# Mutating a minibinder against the ribonuclease P protein

The starting design was a 66-residue minibinder aimed at the protein component of ribonuclease P from Nitrospirota. Its first helix lay across the target's sheet and a neighboring helix, while a short strand paired with the sheet's edge and led into an acidic loop. None of these binders was made or tested, so all structures and binding effects are computed predictions.

Target sequence: MTGIRRERRERFLRASRDINYVKQHGRRLSTSLFNLLICKIEGTKTRVGIVVGRRFGPAVRRNRAKRLFRELTRHASEHLVEGYALLVFPKREVLELPFERLRAIWCSTLSRQRLFRSEAEASRPV

Starting binder: QFTEEELEDIEENAEEYILLFFLAAINGDAKSKEYKKFFKVLGERYEVYPDEEDDDEGSLFDFLAQ

Predicted complex (target, then binder):
């Protein structure tokens, strides 16, 4: 095995170990509307990533899902506890219900995961 | 390039790979050779967007794979 091949294998194995750590220490949940992956991170403001698979649908529908979740996270960010990375994976069903119902489910999900600093503030009806 | 076994691992654990690389991107650690290879594979299947207001950026993985 040449040094180049050995080095490639070692690099991939290191990335796999990092993924195994995330698999063992990340929190995952699924709802009828989205999946959520939560991972504790150190010393940073909580950050939210919106993940849309290209098989979700045409670009117009993917952009709609993106905009819905940017709106959901825009005001929630003021109330989130620090130190987490959140990835949300919308399912197609998010395009088929009223925004207020989606927001209620989103906020309830975050509250159950203890991601709000004050549940009363984040959960209040508009 | 990735072997068939490596590609299967990426496919089976895509959400965890996406999280790892989202963290790398927001912390400015996204320039290593390992991460660029993963960005190319993941960007073919997923779009990842930060939570901030829309700017001119497309998917993070498309940008970082360049």
């Amino acid at each position: 095995m040449t040094g180049i091949r050995r080095e490639r294998r070692e690099r991939f194995l290191r990335a796999s170990r990092d993924i195994n750590y995330v698999k063992q220490h990340g929190r995952r949940l699924s709802t009828s509307l989205f999946n959520l992956l939560i991972c504790k991170i150190e010393g940073t403001k909580t950050r939210v990533g919106i993940v849309v698979g290209r098989r979700f649908g045409p670009a117009v529908r993917r952009n709609r899902a993106k905009r819905l979740f940017r709106e959901l996270t825009r005001h929630a960010s003021e109330h989130l506890v620090e130190g987490y990375a959140l990835l949300v994976f919308p399912k197609r069903e998010v395009l088929e219900l009223p925004f207020e119902r989606l927001r209620a489910i989103w906020c309830s999900t975050l509250s159950r995961q203890r991601l709000f600093r004050s549940e009363a503030e984040a959960s209040r009806p508009v | 390039q990735f072997t068939e076994e490596e590609l299967e691992d990426i496919e089976e654990n895509a959400e965890e790979y996406i999280l790892l690389f989202f963290l790398a991107a927001i912390n400015g650690d996204a320039k290593s050779k390992e991460y660029k290879k993963f960005f190319k594979v993941l960007g073919e299947r997923y779009e990842v967007y930060p939570d901030e207001e829309d700017d001119d950026e497309g998917s993070l993985f498309d940008f970082l794979a360049q």

On the binder's first helix, Ile18, Leu19 and Phe22 covered a hydrophobic patch around the target's Leu87. Along the strand, binder Glu47 formed salt bridges with target Arg54 and Arg62. Each variant was built on the running best, and its mutations were carried forward only where noted.

1. Pro50Leu replaced a strand proline whose backbone hydrogen-bonded to the target's Arg70. The change increased the binder's predicted affinity and was kept. Leucine retained that bond, while binder Asp54 and Asp55 gained backbone hydrogen bonds to target Arg70 and Lys66, respectively. Removing the rigid proline may have let the acidic loop settle against this basic surface.

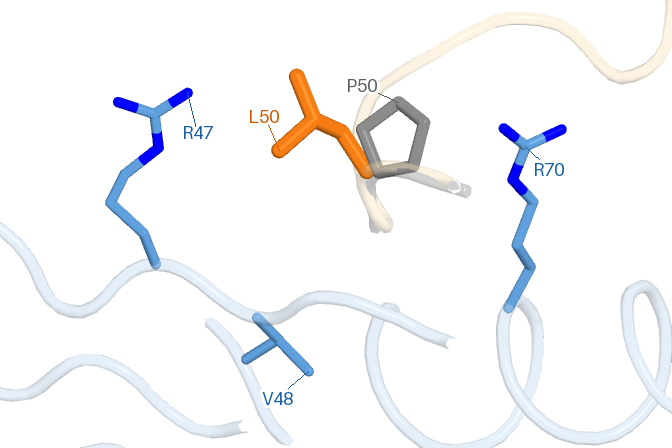
Pro50Leu is shown with the old side chain in gray, the new one in orange, and target Arg47, Val48 and Arg70 in blue. Only one of the repeated predictions is pictured each time, with dashes for its possible hydrogen bonds; the text follows the consensus of the predictions, so the two can differ.

2. Gln1Glu/Glu15Asn/Glu44Phe/Tyr46Leu altered Glu15, which bonded to the target's Arg28 and Asn35, and Tyr46, which rested on its Val51 and Gly53. Following these mutations, the target was predicted to be bound far worse than by the running best. Those contacts vanished, the binder shifted, and backbone bonds to target Val52 and Arg54 broke. Shortening residues 15 and 46 plausibly loosened both helix and strand.

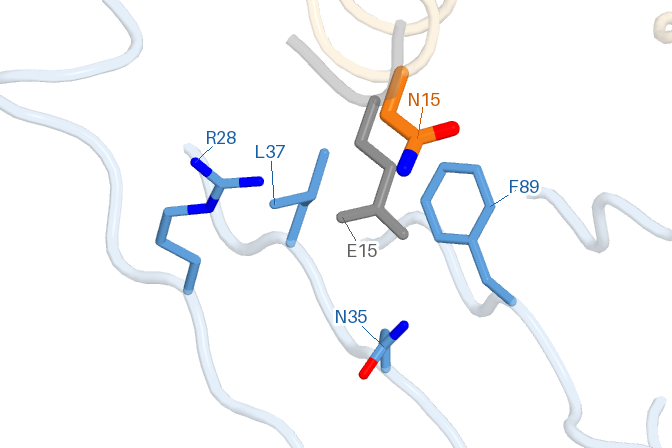
Glu15Asn is shown with target Arg28, Asn35, Leu37 and Phe89.

3. Leu19Phe/Leu20Ala/Phe38Met/Leu50Pro restored the proline and changed two leucines touching the target's Val22, plus a phenylalanine on its Phe12 and Ala15. Predicted binding after these mutations was reduced. Binder Phe19 reached more of the sheet, but Ala20 touched only target Asp18, and Met38 and Pro50 had no lasting partners. The losses probably outweighed the added packing.

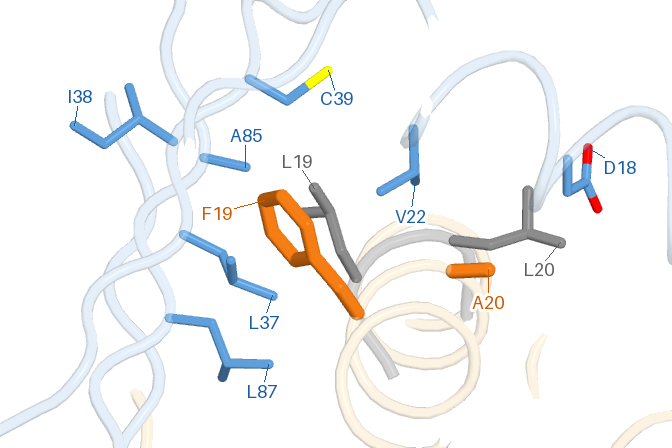
Leu19Phe/Leu20Ala is shown with target Asp18, Val22, Leu37, Cys39 and Leu87.

4. Thr3Tyr/Glu16Gln/Glu44Tyr/Glu47Val removed three acids, including Glu16, beside the target's Ile19 and Lys23, and Glu47, paired with its Arg54 and Arg62. In the model, this seemed to hurt binding badly. Val47 kept the backbone bond to target Val52 but could form neither salt bridge, a likely cost on such a basic surface.

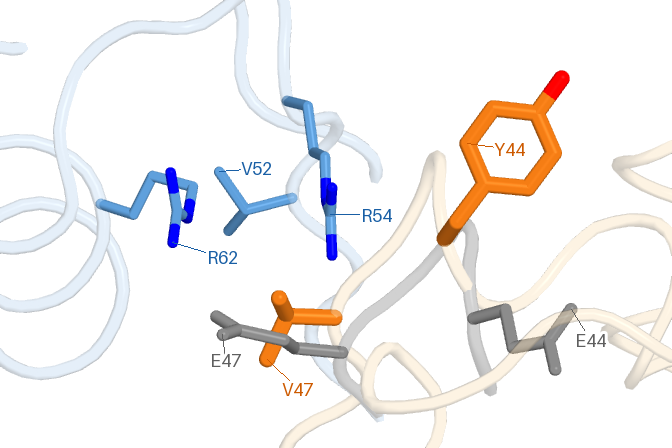
Glu47Val/Glu44Tyr is shown with target Val52, Arg54 and Arg62.

5. Leu20Lys/Asp51Glu changed a leucine lying on the target's Asp18, Ile19 and Val22, and an aspartate backbone-paired with its Val48. Placed in the running best, the pair appeared favorable to predicted binding and was carried forward. Lys20 formed a salt bridge with target Asp18, Glu51 preserved the pairing, and binder Glu52 gained a salt bridge to target Arg47. Either new charge pair could have contributed.

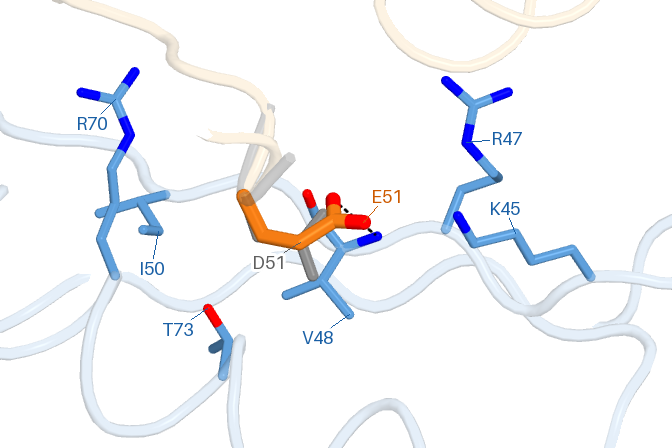
Asp51Glu is shown with target Lys45, Arg47, Val48, Arg70 and Thr73.

6. Asp9Phe/Lys20Leu/Leu50Met/Glu52Asp included two salt-bridging residues: Lys20, paired with the target's Asp18, and Glu52, paired with its Lys45 and Arg47. The changes decreased the binder's computed affinity. Phe9 now lay against target Phe12, Ser16 and Ile19, but those salt bridges were gone. Extra hydrophobic contact apparently did not make up for them.

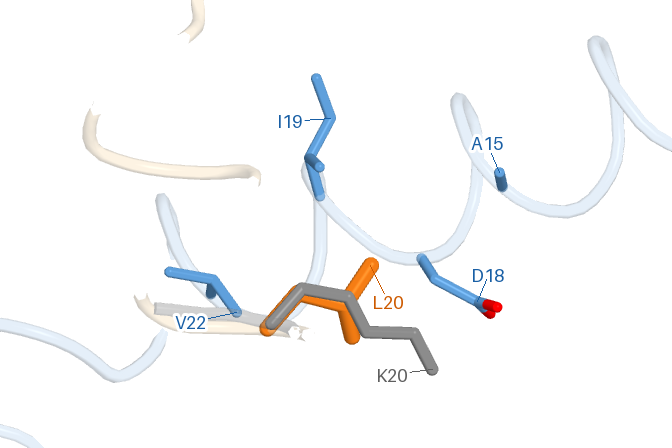
Lys20Leu is shown with target Ala15, Asp18, Ile19 and Val22.

7. Ile18Val/Lys20Ala/Leu23Ile/Glu53Asp changed Ile18, on the target's Val51 and Phe89, and Lys20, paired with its Asp18, along with two residues making little contact. With these mutations, the target was expected to be bound better than by the running best, and all four were kept. Val18 added target Leu87, Ala20 added target Val22, and Ile23 settled onto target Cys39, Ile41 and Ala85. Binder Asp53 made backbone hydrogen bonds to target Arg70 and Arg74. Closer helix packing and a better anchored loop may both have helped.

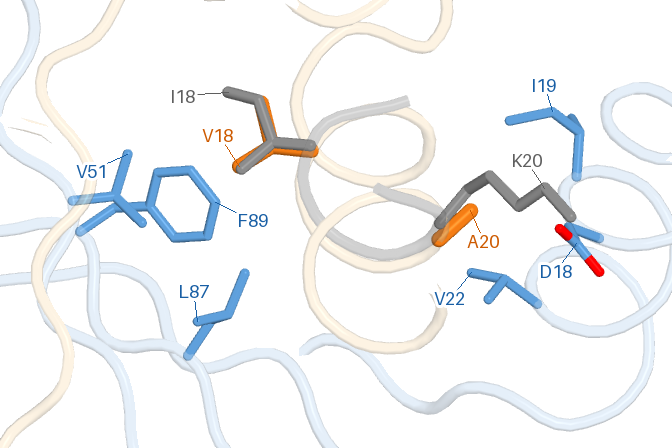
Lys20Ala/Ile18Val is shown with target Asp18, Ile19, Val22, Val51, Leu87 and Phe89.

8. Tyr17Trp enlarged an aromatic residue resting on the target's Ile19. Modelled binding afterward was reduced. Tryptophan kept that contact, but binder Phe21 lost it, and binder Val18 and Tyr35 lost target Leu87 and Ala15, respectively. The larger ring may have disturbed the surrounding packing.

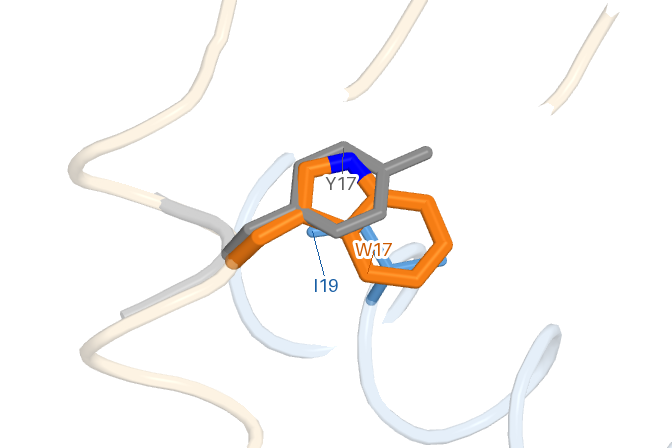
Tyr17Trp is shown with target Ile19.

9. Glu15Asp/Glu47Leu changed the acid paired with the target's Arg28 and the one paired with its Arg54 and Arg62. This seemed to hurt predicted binding severely. The binder could not be placed reliably, leaving its new contacts unknown. Shortening one acid and removing the other may have weakened two separate anchors at once.

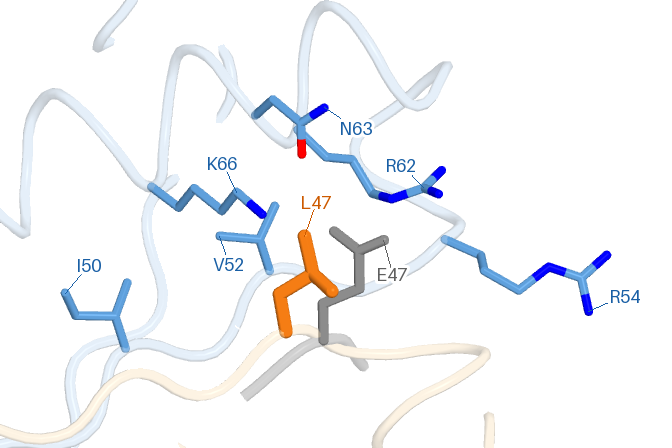
Glu47Leu is shown with target Val52, Arg54, Arg62 and Lys66.

10. Glu44Asp/Glu51Asp shortened Glu44, which grazed the target's Arg54, and Glu51, which contacted its Val48, Arg70, Thr73 and Arg74. In the running best, the pair appeared strongly unfavorable to computed binding. Asp51 held only target Val48, and binder Asp53 lost its bond to target Arg74. Since charge was unchanged, reach at position 51 may have mattered, although that mutation was not tried alone.

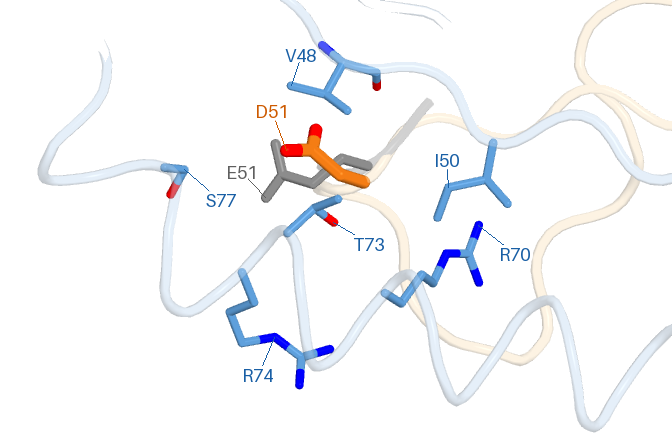
Glu51Asp is shown with target Val48, Arg70, Thr73 and Arg74.

11. Leu19Asp/Glu52Asn replaced a leucine nestled against the target's Val22, Leu37 and Leu87, and an acid paired with its Arg47. The changes sharply decreased predicted affinity. No dependable binding arrangement emerged. Burying a charge in a hydrophobic patch is usually costly, and neutralizing residue 52 may have added to the penalty.

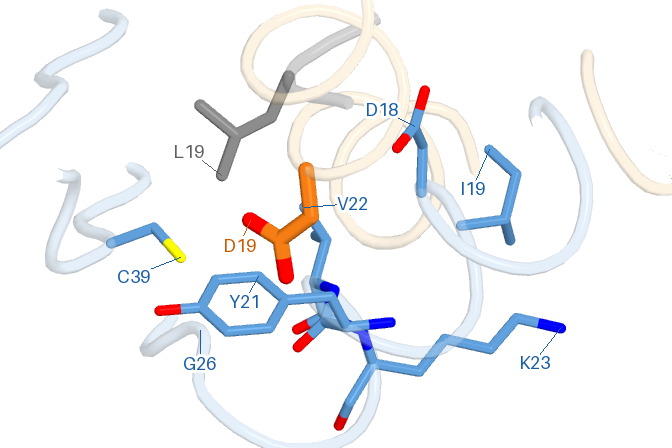
Leu19Asp is shown with the variant laid onto the earlier design's pose, near target Asp18, Ile19, Val22, Lys23 and Cys39.

12. Ala24Glu/Ile26Val/Arg45Pro/Asp55Pro put prolines in place of Arg45, backbone-paired with the target's Arg54, and Asp55, bonded to its Lys66 and Arg70. The target was then predicted to be bound far worse than by the running best. Those bonds disappeared, and Glu24 sat near the like charge of target Asp18. Both that repulsion and proline's lack of a backbone amide hydrogen are plausible causes.

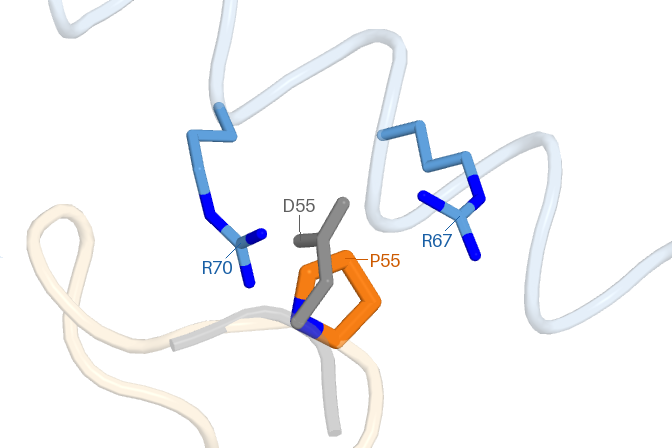
Asp55Pro is shown with target Arg67 and Arg70.

13. Asp62Tyr replaced an acid on the binder's third helix that paired with the target's Arg54. Predicted binding after this single mutation was greatly reduced. The binder shifted, tyrosine only brushed target Gly49 and Ile50, and binder Val18 came off target Val51. The salt bridge had probably helped hold the binder's orientation.

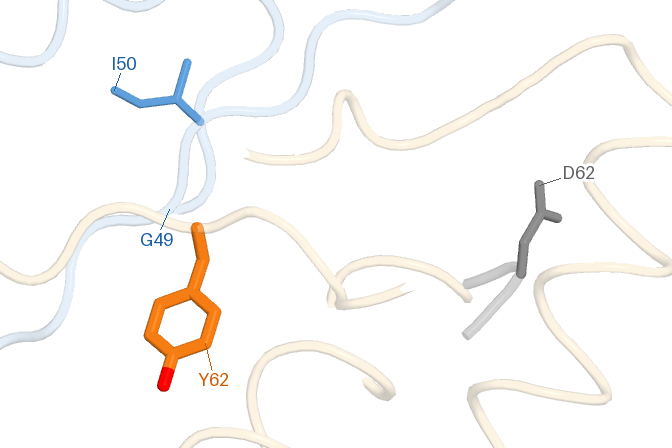
Asp62Tyr is shown with the old binder laid onto the new pose, near target Gly49 and Ile50.

14. Tyr17Arg/Phe38Tyr changed aromatic residues touching the target's Ile19 and Ala15, respectively. The pair seemed to hurt modelled binding. Both new side chains touched target Ile19, but Arg17 brought a positive charge near target Lys23, and Tyr38 left target Ala15. Repulsion or altered packing could explain the decline.

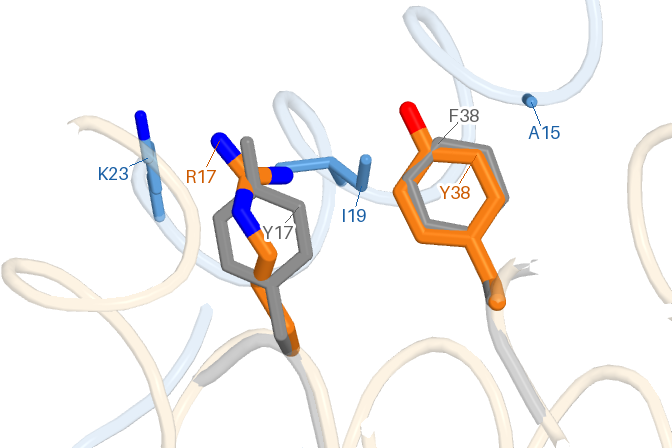
Tyr17Arg/Phe38Tyr is shown with target Ala15, Ile19 and Lys23.

15. Leu19Pro/Phe22Trp/Glu47Asp/Val48Glu changed two helix residues covering the target's Leu87, the acid paired with its Arg54 and Arg62, and a valine on its Val51. Placed in the running best, the set appeared highly unfavorable to predicted binding. The binder's position was too uncertain to assign contacts. A proline within the helix and a charge against a hydrophobic strand were both likely liabilities.

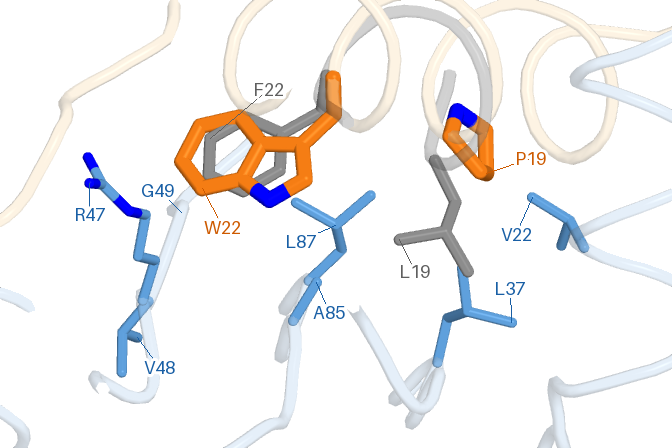
Phe22Trp/Leu19Pro is shown with target Val22, Leu37, Arg47, Gly49 and Leu87.

16. Ala20Met lengthened a residue tucked against the target's Asp18, Ile19 and Val22. The change greatly decreased computed affinity. Methionine traded target Val22 for Ala15, binder Phe21 lost target Ile19, and the acidic loop lost its hydrogen bonds to target Arg74. Earlier running bests had accommodated leucine and lysine here, so the extra bulk may have been disruptive particularly in this repacked helix.

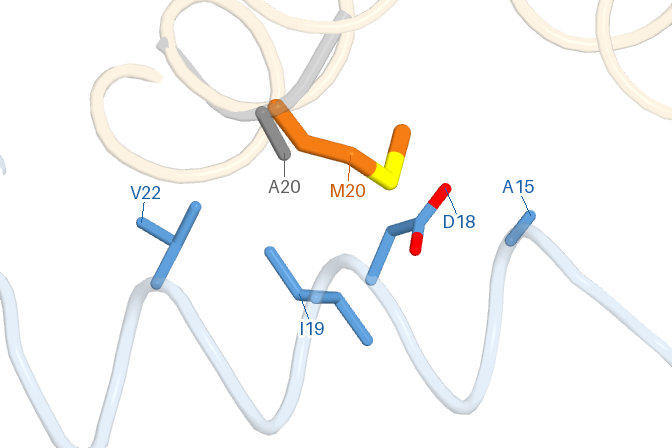
Ala20Met is shown with target Ala15, Asp18, Ile19 and Val22.

17. Glu16Gly/Leu19Phe/Phe38Val/Glu51Gln altered residues whose target partners included Arg28, Leu37, Ala15 and Arg74, respectively. Following these mutations, the target was expected to be bound worse than by the running best. Phe19 again spread across the sheet, but Gly16 and Val38 made no stable contact, and Gln51 lost the bonds to target Arg70 and Arg74. As in variant 3, losses elsewhere may have masked any benefit from the ring.

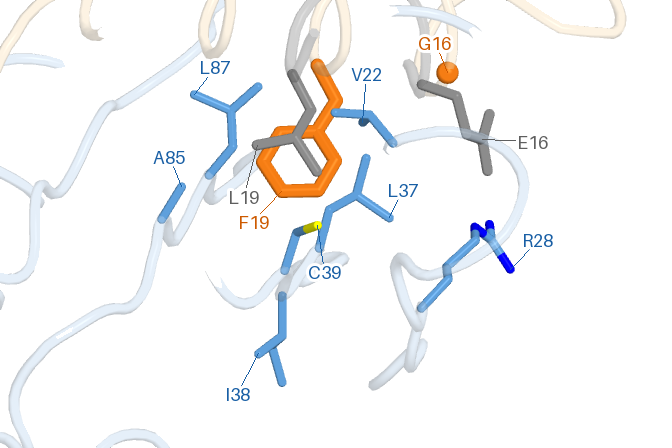
Leu19Phe/Glu16Gly is shown with target Val22, Arg28, Leu37, Cys39 and Leu87.

18. Asp29Glu lengthened a loop residue with no consistent target contact. Predicted binding afterward was essentially unchanged, and the mutation was not kept. Glu29 came near the like charge of target Asp18, apparently at little cost in this peripheral position.

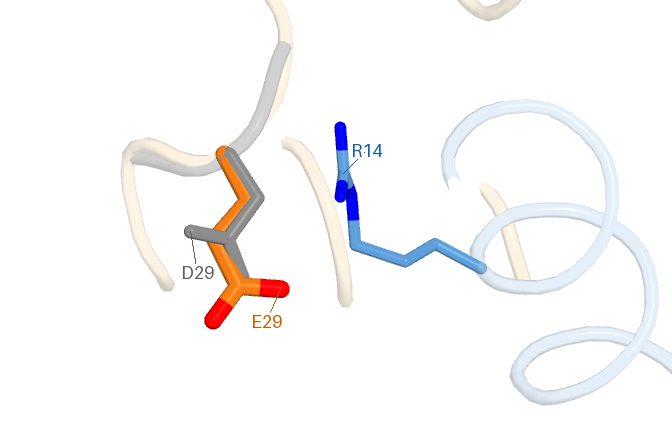
Asp29Glu is shown with target Arg14.

The best design overall was variant 7, predicted to bind far better than the start and with a confidently modelled interface. It differed from the start by Ile18Val/Leu20Ala/Leu23Ile/Pro50Leu/Asp51Glu/Glu53Asp.

Final binder: QFTEEELEDIEENAEEYVLAFFIAAINGDAKSKEYKKFFKVLGERYEVYLEEDDDDEGSLFDFLAQ

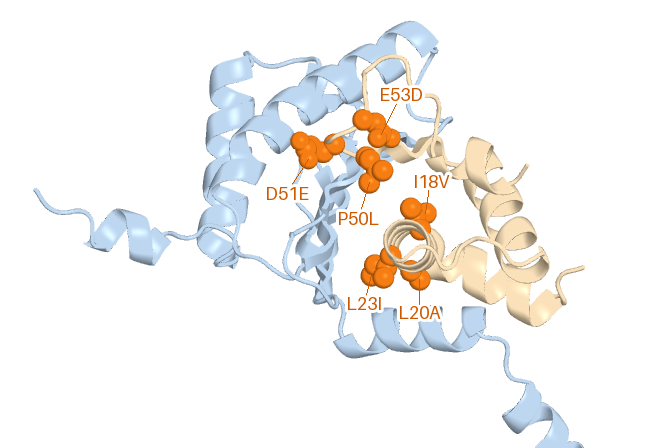
The final complex is shown with the target in pale blue, the binder in pale orange, and side chains that differ from the start as orange spheres.

Against this target, the predictions favor a snug hydrophobic helix face surrounded by acids. Binder Val18, Leu19, Phe22 and Ile23 covered the sheet, while Tyr17, a small Ala20 and Phe38 met the adjacent target helix. Binder Glu15 and Glu16 paired with target Arg28, and binder Glu47 and Asp62 with target Arg54. The predictions also favor an intact strand pairing, with leucine over proline at binder position 50 and probably glutamate at 51, leading the acidic loop toward target Arg70 and Arg74.

Single mutations argue most directly against tryptophan at binder position 17, methionine at 20 and tyrosine at 62. Less directly, the combined variants suggest avoiding charge or proline at 19, proline at 45, shortened or neutralized acids at 15, 47 and 51, and a positive charge beside the target's Lys23.